User: The target is acylphosphatase from Alphaproteobacteria: MSETRRVFRITVRGRVQGVGFRAFVAREAGRLALAGWARNCDDGAVEIVAAGPQGALQALVEAARRGPPAGRVDDLRAEETNEAALVERRGDLEF

The starting nanobody is: QVQLVESGGGLVQAGGSLRLSCAASGFESSFHEMAWFRRAPGKEREFVAAIWWFFENTYYTDSVKGRFTISRDHAKNTVSLQMNSLRPEDTAVYYCARSEYVSIRPTSEEDYYWGQGTRVTVSA

Backbone model:
Amino acid sequence: MSETRRVFRITVRGRVQGVGFRAFVAREAGRLALAGWARNCDDGAVEIVAAGPQGALQALVEAARRGPPAGRVDDLRAEETNEAALVERRGDLEF
Amino acid sequence: QVQLVESGGGLVQAGGSLRLSCAASGFESSFHEMAWFRRAPGKEREFVAAIWWFFENTYYTDSVKGRFTISRDHAKNTVSLQMNSLRPEDTAVYYCARSEYVSIRPTSEEDYYWGQGTRVTVSA
């Protein structure tokens, strides 16, 4: 059964910057064979764009909801987007 | 044209049960959140429950956990709210709502498409 590649944008808020959040996401995305990036936003959020199969994206969303030990996720939003989001890179952590 | 149509409201005694249903039509994306909110007399509209349509995640406000169950039927394109052990404080107009993104907590009302609501009255 082939899997259609989908692209998700995930935004997390809370104690999510300065706690290893982007590195945690990159490790999880690597384990899940997802391509994308994560960045710190000026408003304190972490933004993640990831592409891959539905099951891997769902797993990444759940991992992001939990976050790294030093963090605290107060809110998470996820939406489907398109391949254009992958090239929006803003000098942050790629995976 | 997009529509959300609620049904299943009514009058029930405390301790009783009701099942609300919401039929969605005119929407094309399968990546969305469906939710129930309620507005009690004299109060602001408040979040009750949500389900991420594409995933299996469900979320409930604390006062309904263990009593209410949100569920979806992909074939009928409906979301339901099974309400058990009803209390007088559950009396409200219940609204079906849809957002094009999923979230672990509801945010601005402008992020949702809204149904017209269905009235639930729980007598003591």
């Amino acid at each position: 059964m082939s899997e259609t590649r989908r692209v998700f944008r995930i935004t997390v808020r809370g104690r999510v910057q300065g706690v290893g959040f982007r590195a945690f996401v990159a490790r999880e995305a690597g384990r899940l064979a997802l391509a994308g990036w994560a960045r710190n936003c000026d408003d304190g959020a972490v933004e993640i764009v990831a592409a891959g199969p539905q099951g891997a994206l769902q797993a990444l969303v759940e991992a992001a909801r939990r976050g790294p030990p030093a963090g605290r996720v107060d809110d998470l939003r996820a939406e489907e987007t398109n391949e254009a989001a992958l090239v929006e890179r803003r000098g942050d952590l790629e995976f | 044209q997009v529509q959300l149509v609620e049904s299943g409201g009514g009058l029930v005694q405390a301790g009783g049960s009701l099942r609300l249903s919401c039929a969605a039509s005119g929407f094309e994306s399968s990546f969305h959140e469906m939710a129930w909110f309620r507005r009690a007399p004299g109060k602001e509209r408040e979040f009750v429950a949500a389900i991420w349509w594409f995933f299996e995640n469900t979320y409930y406000t604390d006062s309904v956990k263990g009593r209410f169950t949100i569920s979806r039927d992909h074939a009928k394109n409906t979301v339901s709210l099974q309400m058990n052990s009803l209390r007088p404080e559950d009396t409200a107009v219940y609204y079906c709502a849809r957002s094009e993104y999923v979230s672990i907590r509801p945010t601005s009302e402008e992020d949702y498409y809204w149904g017209q609501g269905t009235r639930v009255t729980v007598s003591a």

Advisor: All structures and binding effects here are computed predictions, not experimental findings.

User: What does the binder substitution F54Y do to affinity?

Advisor: Predicted affinity holds steady, so the starting design remains the parent, the best so far. The tyrosine still lies against target Q54 but leaves target R6, and binder D111 loses its salt bridge to target R77.

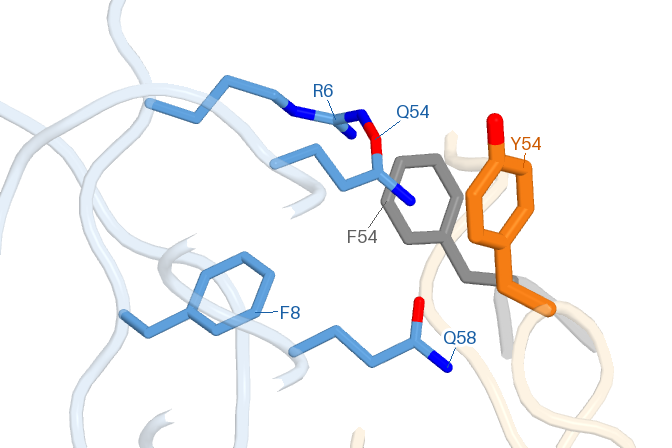
F54Y near target R6 and Q54, with the old side chain gray, the new one orange and target residues blue. Throughout, dashed lines are the polar contacts of just the one model drawn; the text counts only contacts that most of the models share.

User: What consequence do F55Y and I104R have for binding?

Advisor: Predicted binding becomes far weaker, with no reliable placement on the target. In the parent, F55 contacts target F8 and Q58, while I104 rests against target R65, D75 and L76. Added polarity may suit these sites poorly, but neither substitution is isolated.

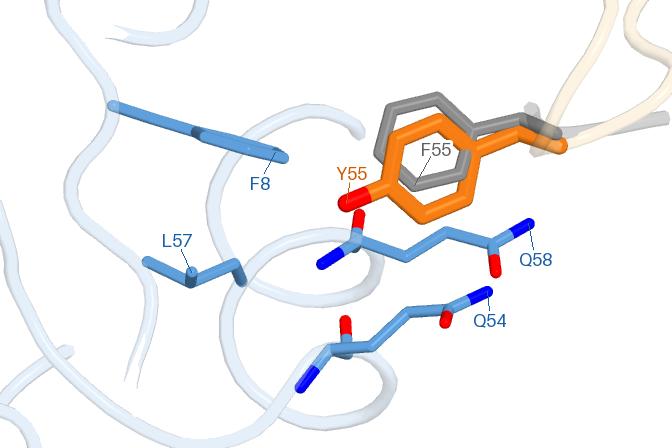
F55Y laid onto the parent's pose, near target F8 and Q58.

User: Briefly: Y59E and binding?

Advisor: The prediction is weaker binding. The tyrosine only grazes target R65, whereas glutamate forms a salt bridge with it. Binder D111 loses its bridge to target R77, but that also happens harmlessly with F54Y, so the contacts leave the decline unexplained.

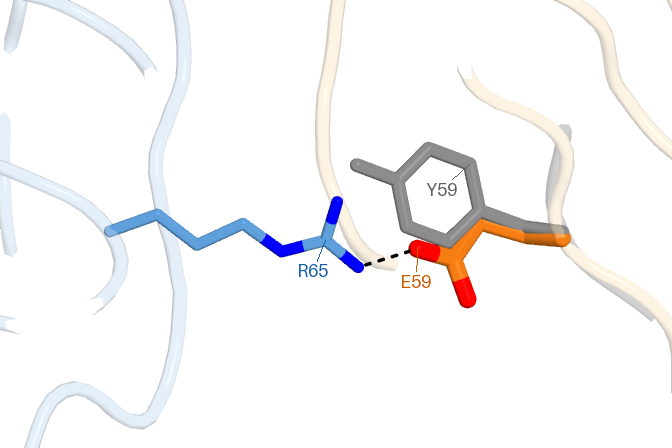
Y59E beside target R65.

User: Does binding survive F31N and Y101S intact?

Advisor: No, it is predicted to weaken greatly, and the pose becomes uncertain. The parent's F31 covers target F8 and A78 through E80, while its Y101 contacts target R77 and E79. Asparagine may match the hydrophobic F8 poorly, though either substitution could be responsible.

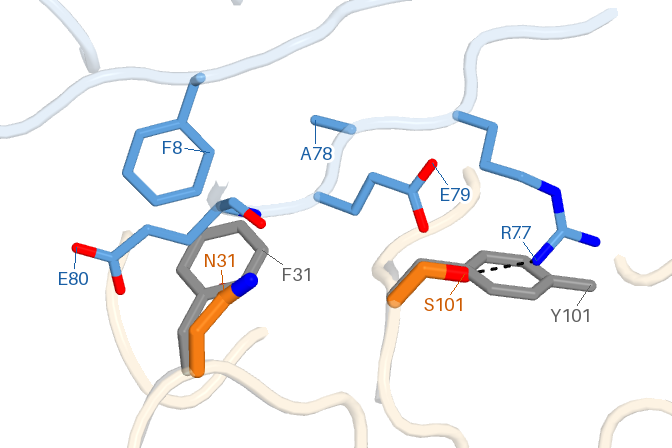
F31N and Y101S near target F8, R77 and E79.

User: What does F55K do to affinity?

Advisor: It raises predicted affinity greatly, and this variant becomes the parent. The phenylalanine lies against target F8 and Q58; lysine instead forms a salt bridge with E62 on the target's helix. Binder S30 gains a hydrogen bond to target Q54, and binder F54 and I104 reach target Q58 and D74, respectively. Charge pairing plausibly helps the whole binder settle differently.

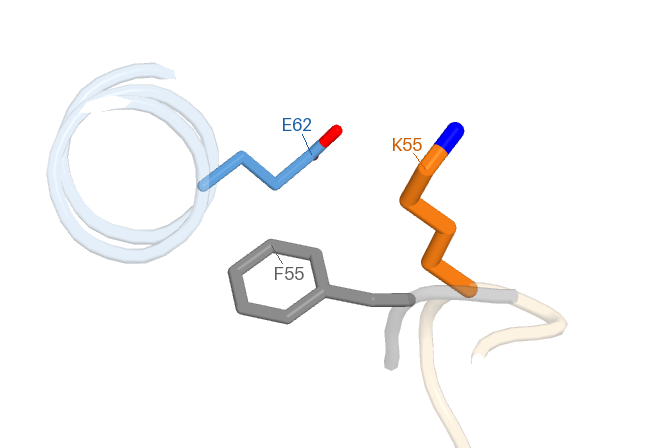
F55K beside target E62, with the old binder laid onto the new pose.

User: What consequence do F54S and K55G have?

Advisor: Modelled binding becomes far weaker. Binder F54 no longer covers target Q58 and E62, the lysine's salt bridge disappears, and neither replacement keeps a lasting contact. Both are probably too short to reach the helix.

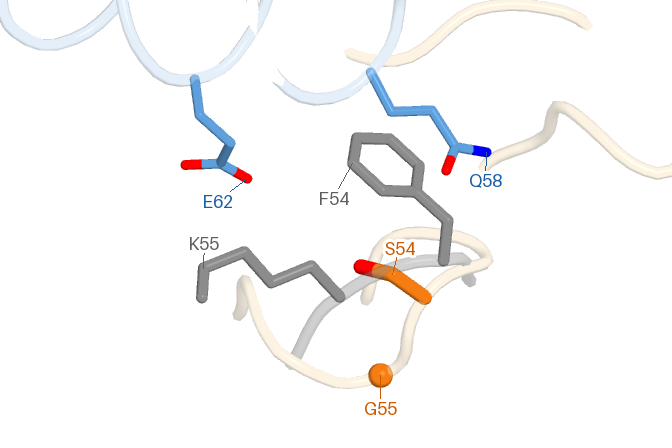
F54S and K55G near target Q58 and E62.

User: Briefly: S30H with F54T?

Advisor: Together they sharply impair predicted binding. Histidine loses the serine's hydrogen bond to target Q54 and only brushes target R6 and E80. Threonine hydrogen-bonds to target Q58, which may be poor compensation for a ring spanning both Q58 and E62.

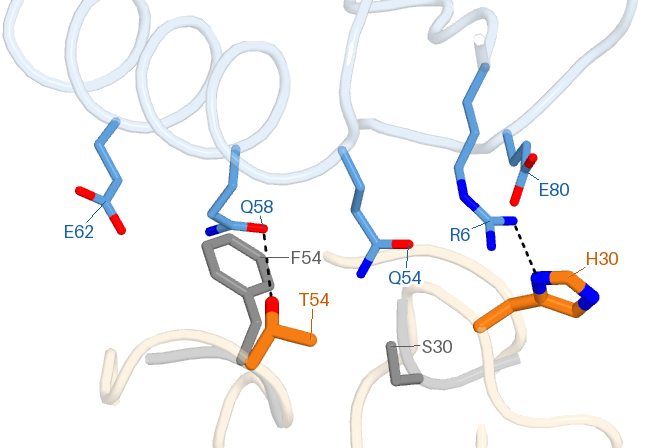
S30H and F54T near target Q54, Q58 and E62.

User: Does binding survive K55R intact?

Advisor: No, it is expected to weaken. Arginine keeps both the packing and the salt bridge with target E62, so the contacts do not explain the loss. Positive charge alone is apparently not enough.

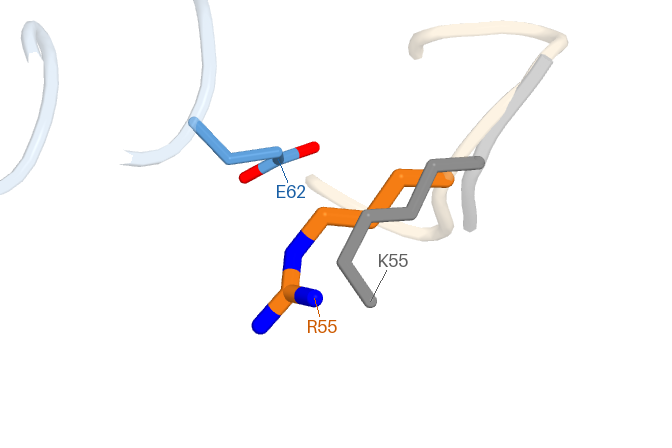
K55R beside target E62.

User: What do F31M and R105S do to affinity?

Advisor: They lower computed affinity. Methionine retains target F8 and E79 but loses A78. Serine hydrogen-bonds to target D75, where arginine lies against it. Reduced packing at either site could account for this step.

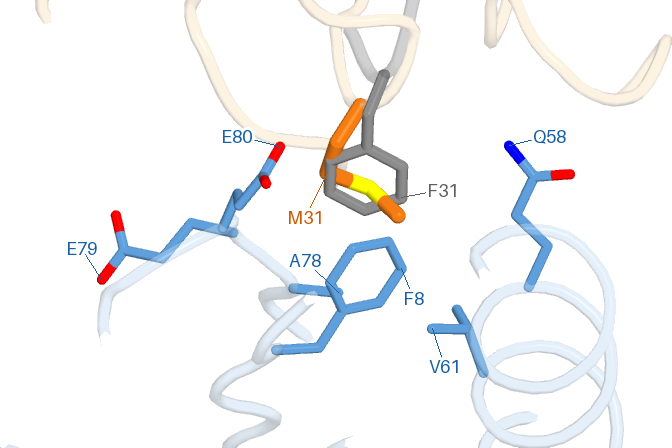
F31M near target F8, A78 and E79.

User: What consequence does Y101G have?

Advisor: Predicted binding becomes stronger, making this the new parent. The tyrosine contacts target R77 and E79 and hydrogen-bonds to R77, while glycine hardly reaches either. Target R77 also trades its salt bridge with binder D111 for a hydrogen bond with binder S99. Removing the ring may let CDR3 fit the target's strand more comfortably.

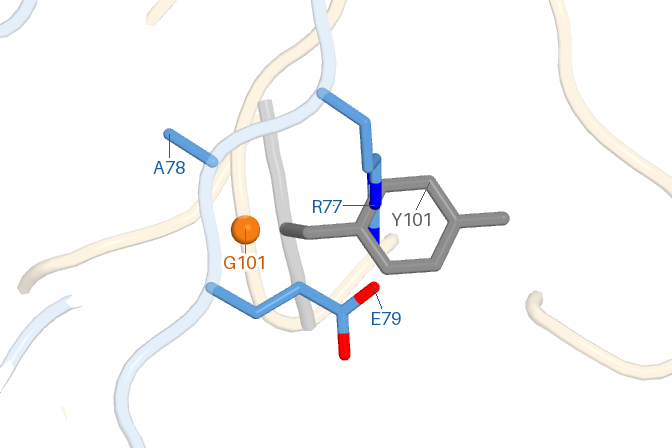
Y101G near target R77, A78 and E79.

User: Briefly: F31L with N57H?

Advisor: No meaningful effect is predicted, and the parent stays. Leucine keeps target F8 and E79, gives up Q58, V61 and A78, and picks up E80. Histidine rests against target R65, which asparagine only skims.

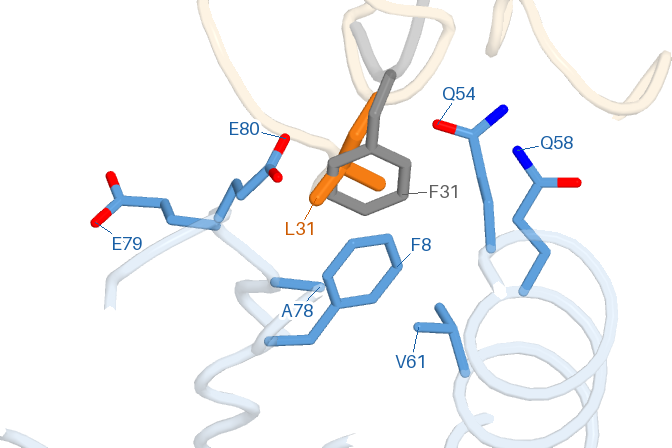
F31L near target F8, E79 and E80.

User: Does binding survive N57H alone?

Advisor: Yes, predicted binding is intact but no better, so the histidine is not kept. Its closer contact with target R65 seems to add little, which suggests F31L is also roughly neutral in the previous step.

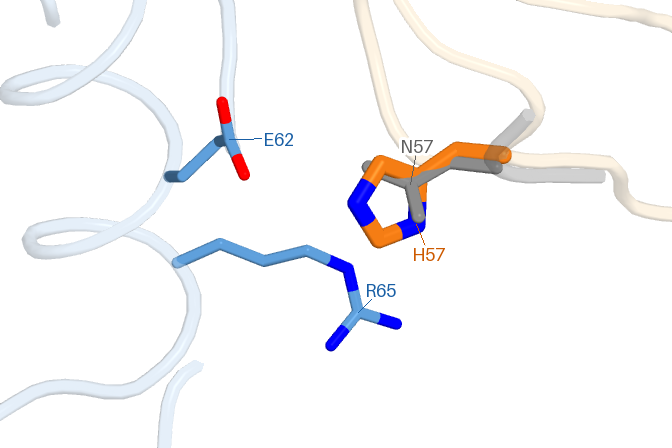
N57H near target E62 and R65.

User: What do F31L and G101Y do to affinity?

Advisor: They lower modelled affinity. Leucine loses target Q58 and V61, and tyrosine returns to target R77 and E79. Binder S99 loses its hydrogen bond to target R77, and binder I104 its backbone bond to target L76. Earlier steps make the tyrosine the likelier cause.

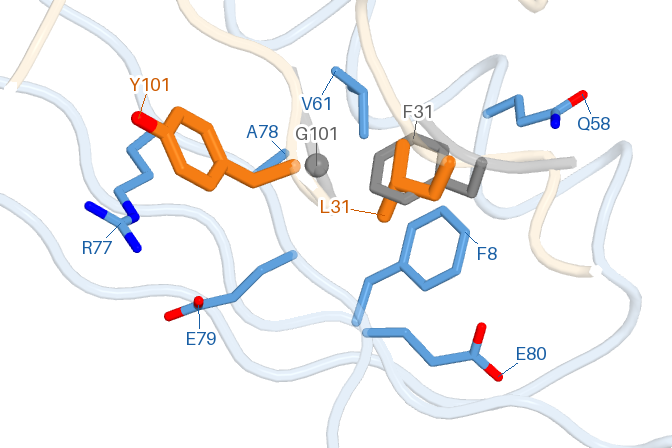
F31L and G101Y near target F8, R77 and E79.

User: What consequence does V102W have?

Advisor: Binding is predicted to become far weaker, with no dependable pose. The parent's V102 pairs backbone to backbone with target A78. Tryptophan's bulk probably obstructs that close approach.

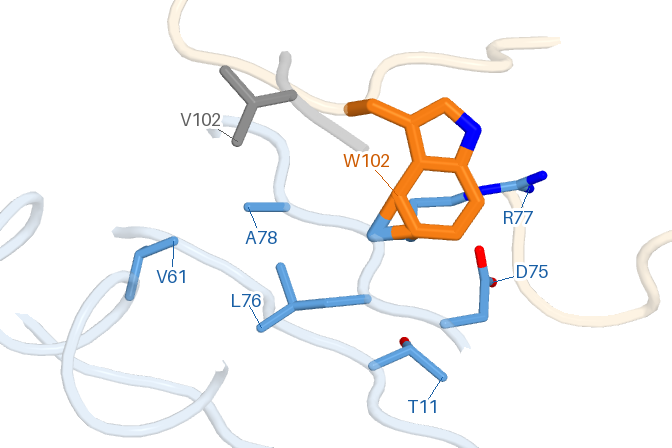
V102W near target L76, R77 and A78.

User: Briefly: K55F and binding?

Advisor: It greatly impairs predicted binding. Phenylalanine touches target Q58 and E62 but cannot form the salt bridge, and binder S30 loses its hydrogen bond to target Q54. This reversal supports lysine's role as an anchor.

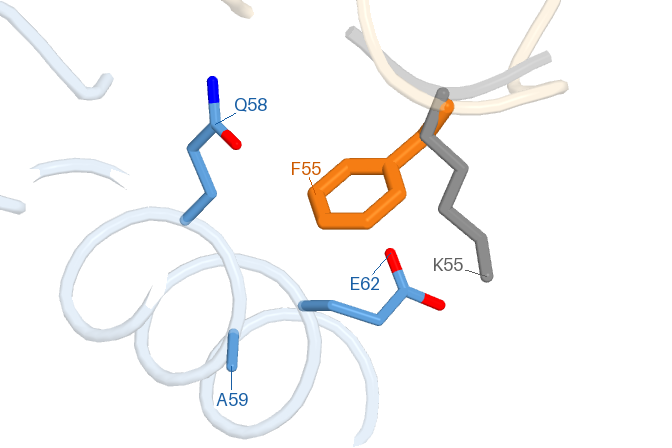
K55F near target Q58 and E62.

User: Does binding survive F31I and F54L intact?

Advisor: No, computed binding weakens. Isoleucine keeps target F8 and E79 and adds E80, but loses Q58, V61 and A78. Leucine moves from target Q58 and E62 to Q54. Binder K55 also loses its salt bridge, so a loosened hold on the helix may be the cost.

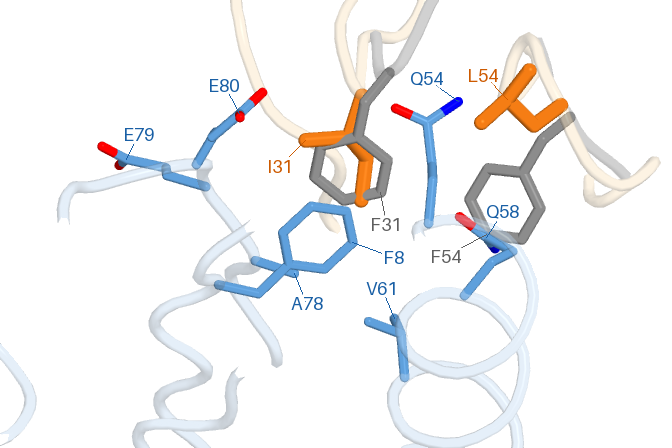
F31I and F54L near target F8, Q54 and Q58.

User: What does R105G do to affinity?

Advisor: It lowers predicted affinity sharply. Arginine lies against target D75, whereas glycine makes no stable contact, and binder I104 loses D75 too. A long, positive side chain likely steadies the loop beside this acidic residue.

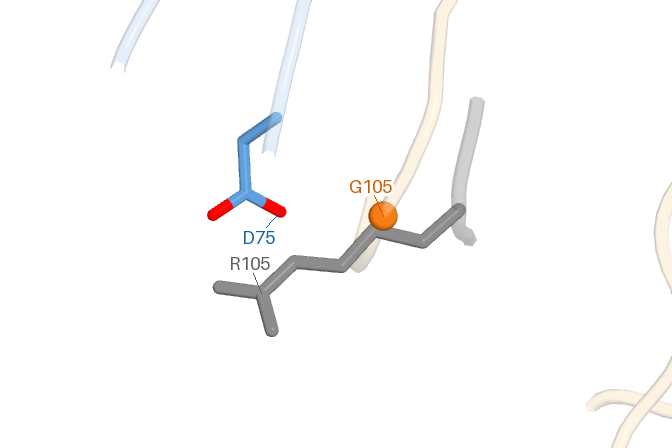
R105G beside target D75.

User: What consequence does S103V have?

Advisor: Expected binding becomes far weaker, and no convincing pose emerges. The parent's serine hydrogen-bonds to target R77. Valine lacks the hydroxyl and adds a branch, either of which could disturb the fit.

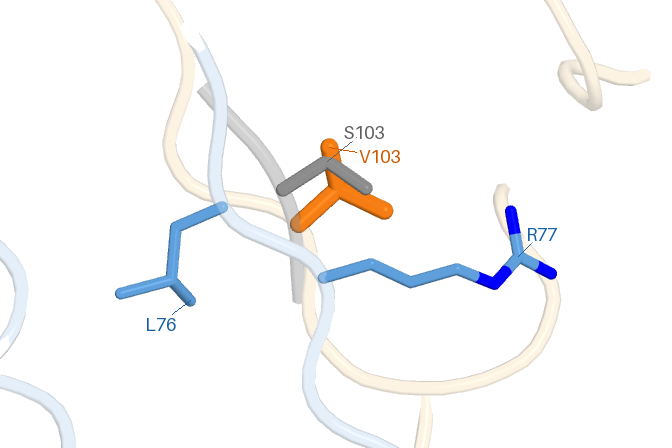
S103V near target L76 and R77.

User: Briefly: F31I with E56D?

Advisor: The pair improves predicted binding and is carried forward. Isoleucine keeps target F8, A78 and E79, trading Q58 and V61 for E80. Binder S30 loses its hydrogen bond to target Q54 but nestles against R6, F8 and Q54, perhaps using the freed room. Binder position 56 has no lasting target contact before or after, yet an indirect effect is possible, so neither substitution gets sole credit.

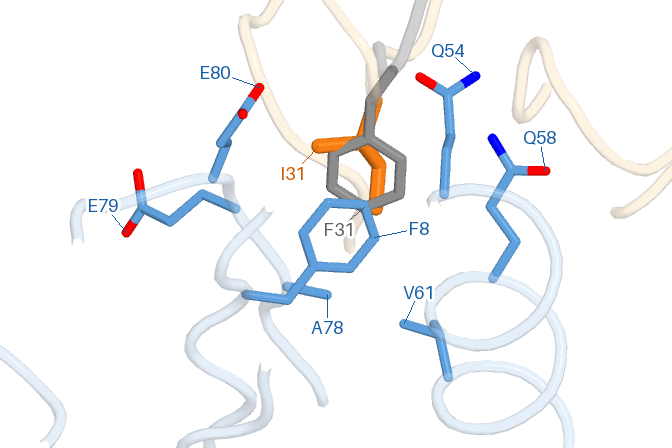
F31I near target F8, A78, E79 and E80.

User: Which design is best overall?

Advisor: The one carrying F31I, F55K, E56D and Y101G, which has a confidently modelled interface and is predicted to bind far better than the start.

Its sequence is: QVQLVESGGGLVQAGGSLRLSCAASGFESSIHEMAWFRRAPGKEREFVAAIWWFKDNTYYTDSVKGRFTISRDHAKNTVSLQMNSLRPEDTAVYYCARSEGVSIRPTSEEDYYWGQGTRVTVSA

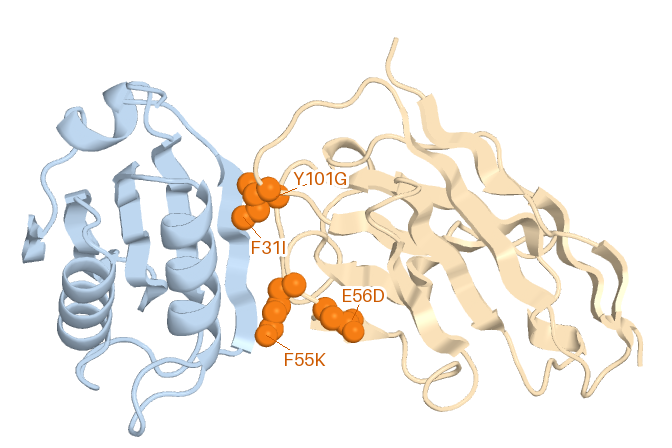
The final complex, with the target pale blue, the binder pale orange and side chains that differ from the start as orange spheres.

User: What does this target want from a binder?

Advisor: The predictions favor gripping both its helix and its strands. At the helix, they favor binder K55 paired with target E62, an aromatic ring at binder position 54, and W52, never varied here, against target V61 and R65. Near target F8, they favor the binder's small S30 beside a hydrophobic residue at 31, with isoleucine doing best alongside D56.

Along the strand from target D74 to A78, they favor a compact CDR3: glycine at 101, V102 bonded through its backbone to target A78, and S99 and S103 hydrogen-bonded to target R77. The binder's hydrophobic I104 covers target L76, and its R105 forms a salt bridge with target D75.

They disfavor bulk at binder positions 101 and 102, valine at 103, glycine at 105, and replacing K55, even with arginine. Every pair that removes the ring at 54 also fares worse. An added contact, even a salt bridge, does not by itself improve predicted binding.